# Designing an antibody against a DUF1952 domain-containing protein

Target, a DUF1952 domain-containing protein from Chloroflexota: MFERIVRGIPLWLFREYIEQIGAEGKDDGWLHGEGWRARLTQIEDFEIGSLRVGQVRLEFEGEADSVAGAMAALEPKLMRGGG

Starting antibody Fv, numbered sequentially along each chain: VH: DVQLQESGPSLVKPSQTLSLTCSVTGDSKTKSSRSWIRKFPGNRLEYMGYVSLSRNPDYNPSLKSRISITRDTSKNQYYLDLNSVTTEDTATYYCANGISIYWGQGTLVTVSA VL: DIVLTQSPATLSVTPGNSVSLSCRASQSILIIVHWYQQKSHESPRLLIKFLNQLESGIPSRFSGSGSGTDFTLSINSVETEDFGMYFCQQLYQPPMTFGGGTKLEIK

Here is the predicted structure of the unmutated complex.
């Protein structure tokens, strides 16, 4: 299990990114790739003063090499320069 | 590359259901959301909604009671149904992939008695 | 819904000159803004994603800048092929709304 909190990326777009690296949604609430699965959860916004930014919890499960590969493919997209 | 092609009637009568098909080629291995966008006379674009691979739709609230977006993965197609149309629904309808990264060529649908 | 206001509605320019097109959001959309070009009888073409990331195949004379609520598409040394409509889009909060467009035309 690997967990990461990501700010400033809407849940729908985050799901798009996970699908782009090879996942499919299933009825279990997870996005399934080859040797791995991911779950996205909208959580409480990050707030400081009047600033409010959405947060999404990313959970990865699966084989260590498969999860590492998925994370590497995802990282450029999370930096908004990916591609 | 992905290629999208809209198809369906170019003329629909008021109160009928507007039904369009988007056929997708070149992305059988690319899994992404499928969306519909329309452009009204006067160059106003409206995002209508999408359906994800997990079949979760998200519709523009302005259309929520009238719109349905569905997909058939075996045919690599997805569909727009817009109920109870009026002349104000006359627009060019585009299907798009990755929300709005790749666009189809568009199809003009006129709603007229 | 997040409203995007584009200005000016029409911009006339002599080829070779540079222009800036404005897109203002009714609330912060961070940097989650795309820019599209649409020429007559064509589908919209993605130019720039996420504020300033030039899409593959788009000339480097196009650039994007801004943050929060104020965004600019810049075209250095406009070419005749650049005339047409330009739209901004926010993808921060559904529904993903578009601006009203700016028409770039020959002066």
């Amino acid at each position: 299990m690997f967990e990461r909190i990501v700010r400033g990326i809407p849940l729908w777009l985050f799901r798009e990114y996970i699908e782009q690296i090879g996942a499919e949604g299933k009825d279990d609430g997870w996005l399934h790739g080859e040797g791995w699965r991911a779950r996205l959860t909208q959580i409480e916004d990050f707030e400081i003063g009047s600033l409010r930014v959405g947060q999404v919890r990313l959970e990865f499960e699966g084989e260590a090499d498969s999860v590492a590969g998925a994370m590497a493919a995802l990282e450029p997209k999370l930096m908004r320069g990916g591609g | 590359d992905v290629q999208l092609q809209e198809s369906g009637p170019s003329l629909v009568k008021p109160s009928q259901t507007l039904s369009l098909t988007c056929s997708v080629t070149g992305d059988s291995k690319t899994k992404s959301s499928r969306s519909w966008i329309r452009k009204f006379p006067g160059n106003r674009l409206e995002y209508m909604g999408y359906v994800s691979l997990s079949r979760n739709p998200d519709y523009n609230p302005s259309l929520k009671s009238r719109i349905s977006i569905t997909r058939d993965t075996s045919k690599n197609q997805y569909y727009l149904d817009l109920n109870s149309v009026t002349t104000e629904d006359t627009a060019t309808y585009y299907c798009a992939n990755g929300i709005s990264i790749y666009w189809g060529q568009g199809t003009l649908v006129t709603v007229s008695a | 819904d997040i409203v995007l206001t584009q200005s000016p509605a029409t911009l006339s320019v002599t080829p070779g000159n540079s222009v800036s097109l404005s897109c203002r959001a009714s609330q912060s959309i961070l940097i989650i803004v795309h820019w599209y070009q649409q020429k007559s009888h064509e589908s919209p073409r993605l130019l720039i994603k996420f504020l300033n990331q030039l899409e593959s195949g788009i000339p480097s004379r196009f650039s994007g800048s801004g943050s929060g609520t104020d965004f600019t598409l810049s075209i250095n040394s406009v070419e005749t092929e650049d005339f047409g409509m330009y739209f901004c889009q926010q993808l921060y909060q559904p529904p993903m709304t578009f601006g009203g467009g700016t028409k770039l035309e020959i002066k």

However plausible they look, all structures and binding effects here are computed predictions, not measurements.

## CDR-H2 and the light-chain loops

Round 1. Heavy Ser54 grazes target Glu19 and Gly25, and light Ile31 has no steady contact. Light Phe50 packs against target Leu13, Tyr17 and Arg80, while light Leu91 meets target Trp12 through packing and a backbone hydrogen bond. What follows from heavy serine 54 to glycine with light isoleucine 31 to histidine, phenylalanine 50 to aspartate and leucine 91 to alanine?

Prediction: The variant underperforms in silico and finds no reliable pose. Lost hydrophobic packing at light 50 and 91 is a plausible cause. The starting design remains the reference, the best so far.

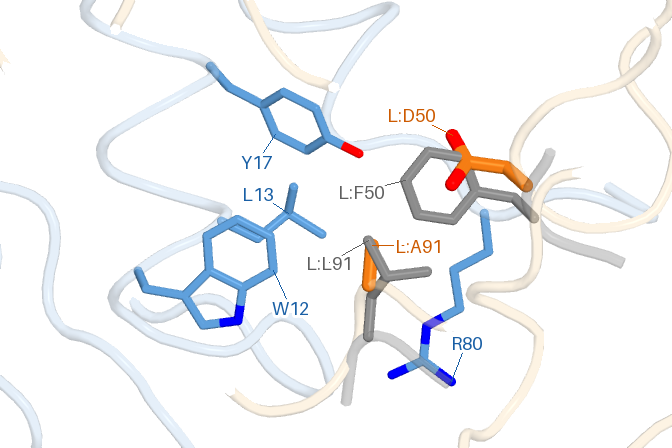
Light phenylalanine 50 to aspartate and leucine 91 to alanine, with old side chains gray, new ones orange, and target Trp12, Leu13, Tyr17 and Arg80 blue. Each close-up shows one of several predicted models, with close polar atoms joined by dashes; a bond that most other predictions lack is treated as absent in the text.

Round 2. Light Gln53 lies against target Arg80 and hydrogen-bonds to its backbone. How does light glutamine 53 to serine fare?

Prediction: It ties with the reference and is not kept. The shorter serine holds no steady contact, but heavy Ser54 gains a backbone hydrogen bond with target Glu19, perhaps compensating.

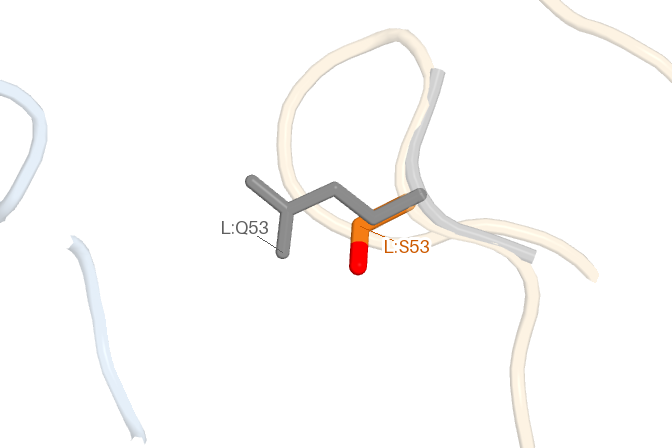
Light glutamine 53 to serine, with the old binder overlaid on the new pose.

Round 3. Heavy Arg55, in CDR-H2, has no lasting target contact. Does heavy arginine 55 to threonine matter?

Prediction: Performance is level, so the reference stands. Threonine finds no partner either, yet the pose shifts. Heavy Ser54 hydrogen-bonds to target Arg15, and light Phe50 and Tyr92 reach target Trp12 and Gly8 respectively, while light Gln53 loses its hydrogen bond.

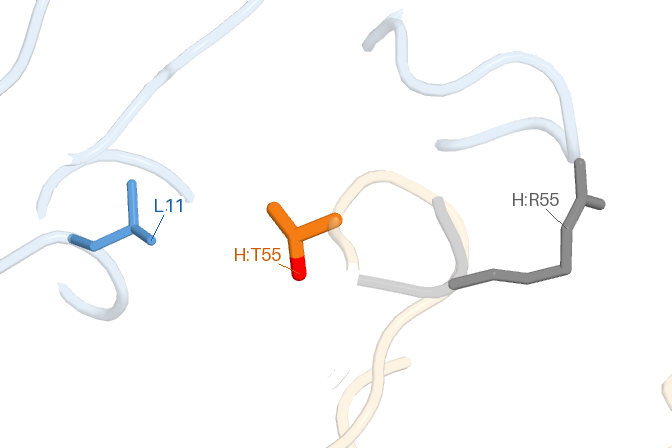
Heavy arginine 55 to threonine near target Leu11, with the old binder overlaid on the new pose.

## CDR-L3, CDR-L2 and their neighbors

Round 4. Light Pro94, in CDR-L3, rests against target Trp12. What does light proline 94 to leucine do?

Prediction: The modelled interface improves greatly, and this becomes the reference. Leucine packs against the same tryptophan, so the contacts alone do not explain the gain. Its longer, more flexible side chain may fit the indole ring better, or removing proline may relax the loop.

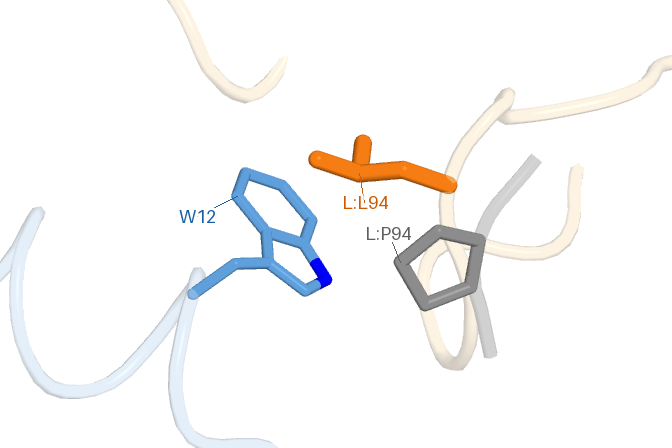
Light proline 94 to leucine beside target Trp12.

Round 5. Light Phe50 now sits against target Leu13 and Met79. What about light phenylalanine 50 to leucine?

Prediction: It underperforms in silico and is dropped. Leucine only brushes target Tyr17 and Lys77, suggesting that this hydrophobic patch favors the reach and flat face of a ring.

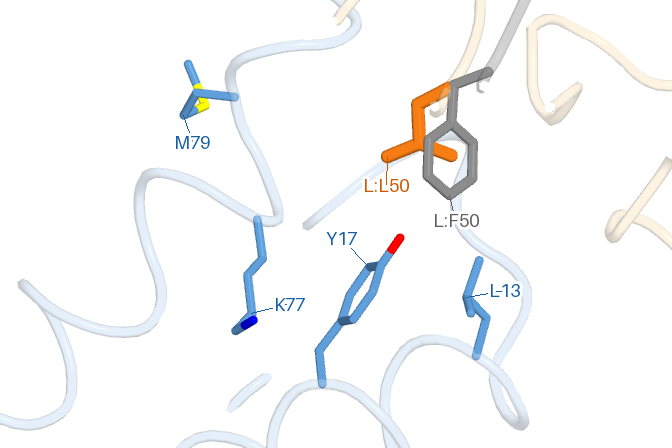
Light phenylalanine 50 to leucine among target Leu13, Tyr17, Lys77 and Met79.

Round 6. Light Lys49, in the framework, makes no steady contact, and light Gln53 skims target Met79. What comes of light lysine 49 to tyrosine with glutamine 53 to threonine?

Prediction: The modelled interface deteriorates, and the pair is discarded. The tyrosine has no partner and the threonine just grazes target Arg80, so the contacts leave the decline unexplained.

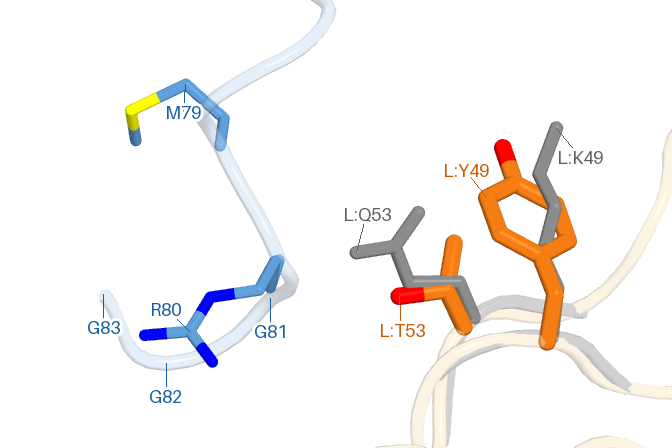
Light lysine 49 to tyrosine and glutamine 53 to threonine near target Met79, Arg80 and Gly81 to Gly83.

Round 7. Light Ile32, in CDR-L1, packs against target Pro10, and light Phe50 against target Leu13 and Met79. How do light isoleucine 32 to threonine and phenylalanine 50 to valine perform?

Prediction: They underperform by a wide margin in silico, with no dependable pose, and are rejected. Both side chains shrink and one turns polar, probably stripping cover from the target's nonpolar surface.

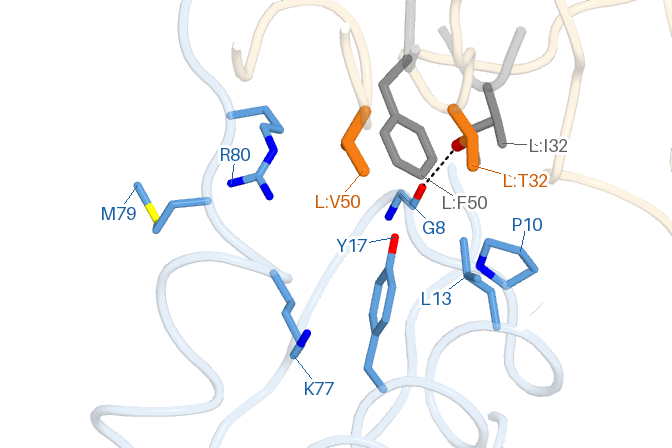
Light isoleucine 32 to threonine and phenylalanine 50 to valine near target Pro10, Leu13 and Met79.

## Around target Trp12, Glu16 and Glu24

Round 8. Heavy Leu53 lightly touches target Glu24, as light Gln93 does target Trp12. What happens with heavy leucine 53 to lysine and light glutamine 93 to methionine?

Prediction: Little changes, and neither is kept. The lysine lies against target Glu24 without forming a salt bridge, and the methionine stays at the fringe of target Trp12.

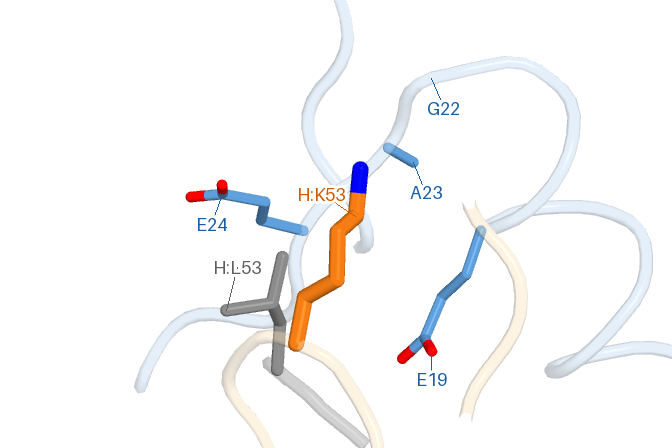
Heavy leucine 53 to lysine near target Glu19, Gly22, Ala23 and Glu24.

Round 9. Heavy Ile99, in CDR-H3, and light Leu91 and Leu94 pack around target Trp12, with light Leu91 adding its backbone hydrogen bond. Heavy Gly98 grazes target Trp12 and Glu16. What results from heavy glycine 98 to asparagine and isoleucine 99 to leucine, plus light leucine 91 to phenylalanine and leucine 94 to valine?

Prediction: The modelled interface deteriorates sharply, leaving no trustworthy pose, so the reference holds. The pocket around the tryptophan may depend on shape as well as hydrophobicity, though no single edit can be blamed.

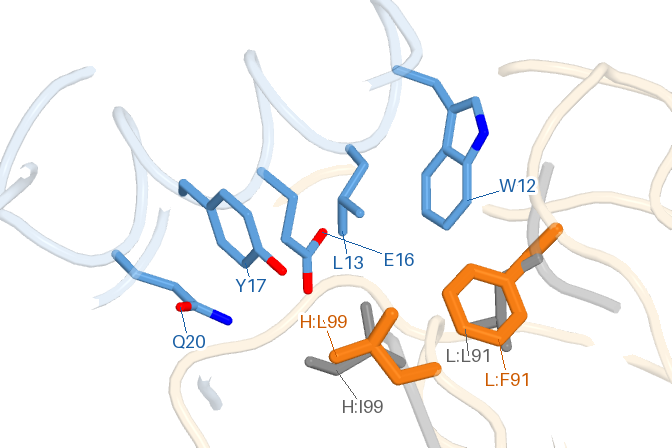
Heavy isoleucine 99 to leucine and light leucine 91 to phenylalanine near target Trp12, Leu13 and Glu16.

Round 10. Heavy Ser32 and Ser33, in CDR-H1, hydrogen-bond to target Glu16. Light Ile32 covers target Pro10, and light Phe50 covers target Leu13 and Met79. What about heavy serine 32 to threonine and serine 33 to valine, with light isoleucine 32 to serine and phenylalanine 50 to arginine?

Prediction: This set heavily underperforms in silico, yields no reliable pose and is dropped. A likely reason is mismatched chemistry: valine offers the glutamate no hydroxyl, while polar side chains replace the light chain's hydrophobic ones.

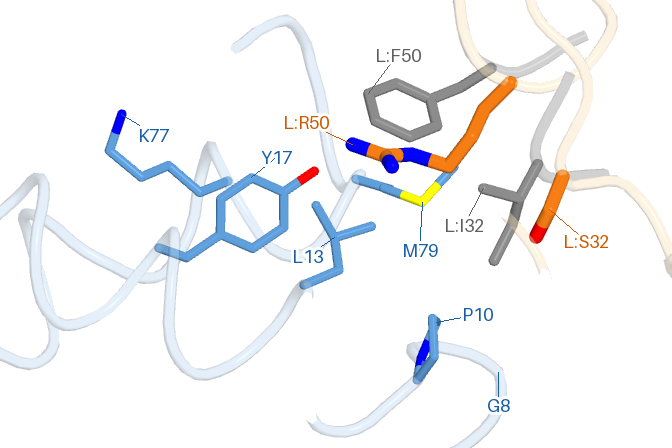
Light isoleucine 32 to serine and phenylalanine 50 to arginine near target Pro10, Leu13 and Met79, overlaid on the earlier pose.

## CDR-L1, the heavy-chain loops and CDR-L3

Round 11. Light Ile32 rests against target Pro10, while light Asn52, in CDR-L2, has no steady partner. How do light isoleucine 32 to tyrosine and asparagine 52 to aspartate fare?

Prediction: The pair outperforms the reference in silico and replaces it. The tyrosine spans target Gly8, Pro10 and Leu13 and hydrogen-bonds to that glycine's backbone, while the aspartate forms a salt bridge with target Arg80. Light Phe50 lets go of target Leu13. Broader packing, charge pairing or both could account for the gain.

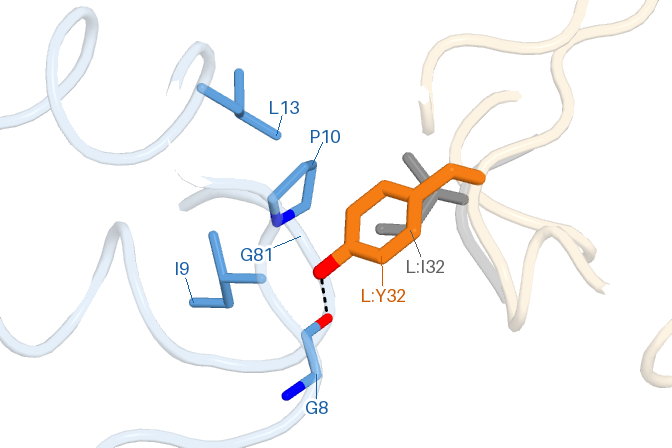
Light isoleucine 32 to tyrosine among target Gly8, Ile9, Pro10, Leu13 and Gly81.

Round 12. Heavy Leu53 now packs against target Glu19 and shares a backbone hydrogen bond with it. What does heavy leucine 53 to tyrosine do?

Prediction: The result is essentially unchanged, and leucine stays. The hydrogen bond survives, as suits a main-chain contact, but the packing goes, and heavy Ser54 slips off target Glu24.

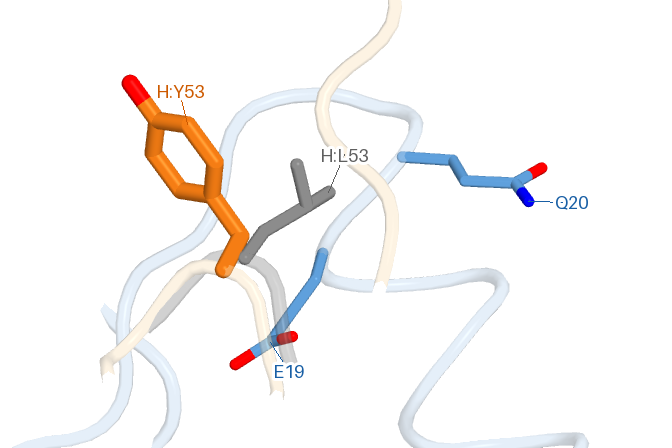
Heavy leucine 53 to tyrosine beside target Glu19 and Gln20.

Round 13. Heavy Lys31 brushes target Gln20 and heavy Ser52 brushes target Glu19, while heavy Ile99 and light Leu94 flank target Trp12. What follows from heavy lysine 31 to glutamine, serine 52 to arginine and isoleucine 99 to phenylalanine, with light leucine 94 to tryptophan?

Prediction: The modelled interface deteriorates severely, with no credible pose, and the set is discarded. Larger rings may crowd the tryptophan's pocket, although the bulky arginine could also contribute.

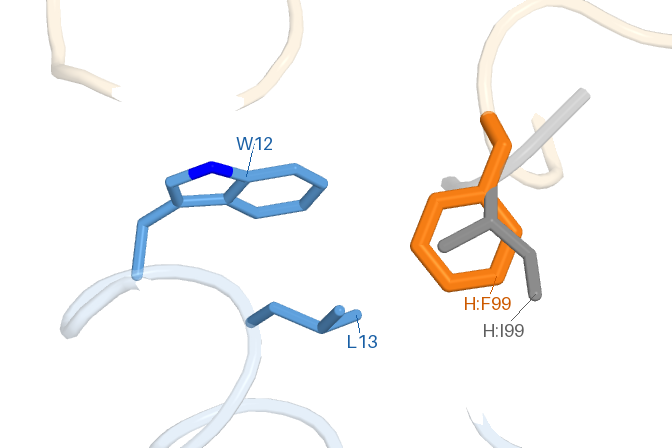
Heavy isoleucine 99 to phenylalanine near target Trp12 and Leu13.

Round 14. Heavy Thr30 has no steady contact, and heavy Lys31 skims target Gln20. Heavy Ser33 hydrogen-bonds to target Glu16 through side chain and backbone, and heavy Leu53 holds target Glu19. What comes of heavy threonine 30 to serine, lysine 31 to asparagine, serine 33 to glycine and leucine 53 to tyrosine?

Prediction: The modelled interface improves, and all four edits enter the reference. Heavy Asn31 hydrogen-bonds to the backbone of target Glu19 and Ala23, heavy Tyr53 packs against target Glu19 and Glu24, and heavy Ser30 grazes target Gln20. Heavy Gly33 keeps the backbone bond and may make room for heavy Tyr50, which now packs against target Trp12 and Glu16 and hydrogen-bonds to the latter. Tyrosine 53 alone was neutral, so the gain probably needs at least one of the other edits.

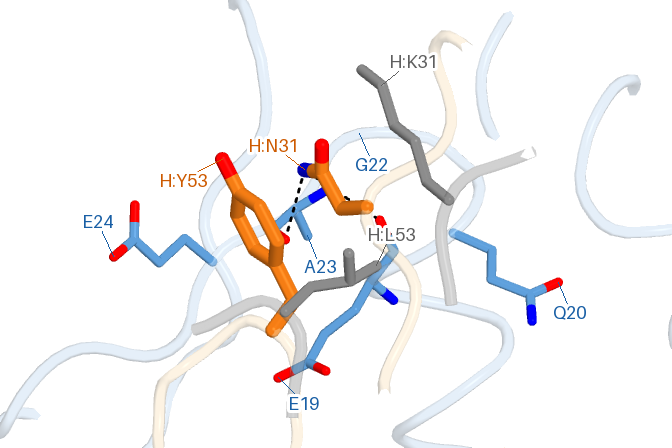
Heavy lysine 31 to asparagine and leucine 53 to tyrosine near target Glu19, Ala23 and Glu24.

Round 15. Heavy Gly33 and Tyr50 hydrogen-bond to target Glu16, with the tyrosine also against target Trp12. Heavy Tyr53 lies on target Glu19 and Glu24, and light Leu30 on target Gly8. What about heavy glycine 33 to asparagine, tyrosine 50 to glutamine and tyrosine 53 to arginine, with light leucine 30 to phenylalanine?

Prediction: The variant underperforms in silico and is not kept. Heavy Asn33 engages target Glu16 and light Phe30 reaches target Val53, but both tyrosine replacements make only glancing contact, and heavy Asn31 loses its hydrogen bonds. Those losses seem to outweigh the gains.

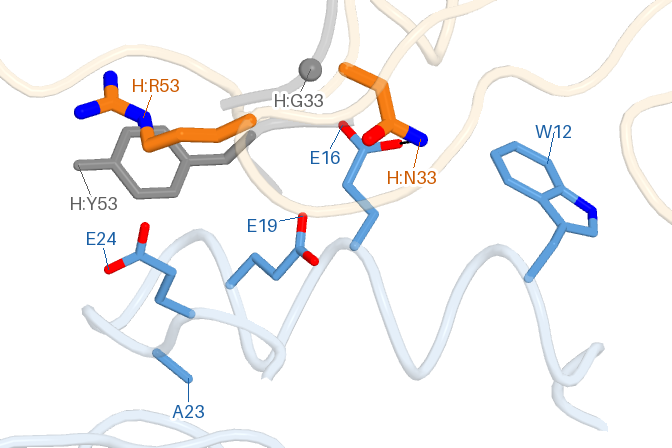
Heavy glycine 33 to asparagine and tyrosine 53 to arginine near target Trp12, Glu16, Glu19 and Glu24.

Round 16. Light Tyr92, in CDR-L3, packs against target Pro10. Does light tyrosine 92 to phenylalanine matter?

Prediction: The two perform alike, and tyrosine stays. Phenylalanine keeps the contact, suggesting that the hydroxyl is dispensable.

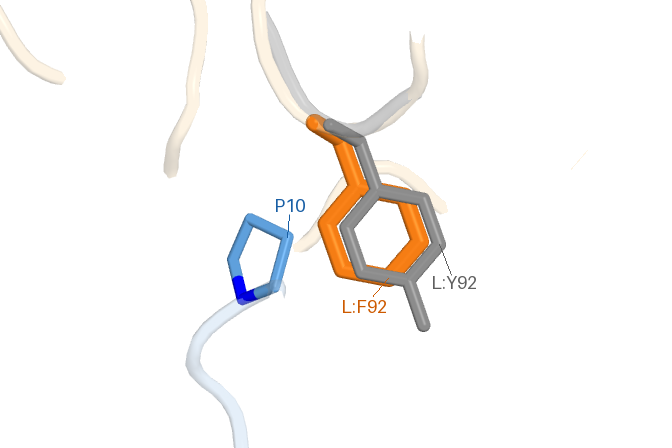
Light tyrosine 92 to phenylalanine beside target Pro10.

## The whole interface

The best design, from round 14, far outperforms the start in silico and has a confidently predicted interface: VH: DVQLQESGPSLVKPSQTLSLTCSVTGDSKSNSGRSWIRKFPGNRLEYMGYVSYSRNPDYNPSLKSRISITRDTSKNQYYLDLNSVTTEDTATYYCANGISIYWGQGTLVTVSA VL: DIVLTQSPATLSVTPGNSVSLSCRASQSILIYVHWYQQKSHESPRLLIKFLDQLESGIPSRFSGSGSGTDFTLSINSVETEDFGMYFCQQLYQLPMTFGGGTKLEIK

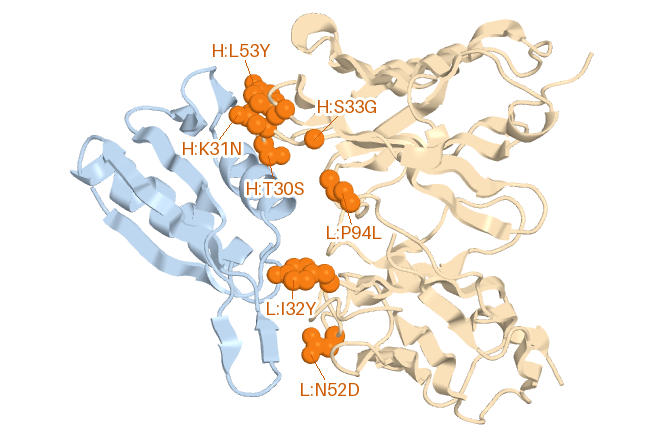
The final complex, with the target pale blue, the binder pale orange and side chains that differ from the start as orange spheres.

The predictions favor enclosing target Trp12 with medium-sized hydrophobic side chains at heavy Ile99 and light Leu94 and Met96, joined by the ring of heavy Tyr50 and a backbone hydrogen bond from light Leu91. Leucine at light 94 is the only gain traced to a single edit.

Around target Gly8, Pro10 and Leu13, they favor rings: tyrosine at light 32, and tyrosine or phenylalanine at light 92. Phenylalanine is preferred at light 50, and the acidic light Asp52 complements target Arg80.

Along target Glu16, Glu19 and Glu24, they favor hydrogen-bonding groups at heavy Asn31, Tyr50 and Ser54, backbone bonds from heavy Gly33 and Tyr53, and a salt bridge from heavy Arg55, which has no partner at the start. Adding positive charge at heavy 53 brings no predicted benefit in the combinations tried.

The predictions disfavor smaller or charged residues at light 50, small polar ones at light 32, replacing heavy Tyr50 and Tyr53 together, and reshaping several walls of the tryptophan's pocket at once. Most of these warnings come from combined edits, so individual blame remains uncertain.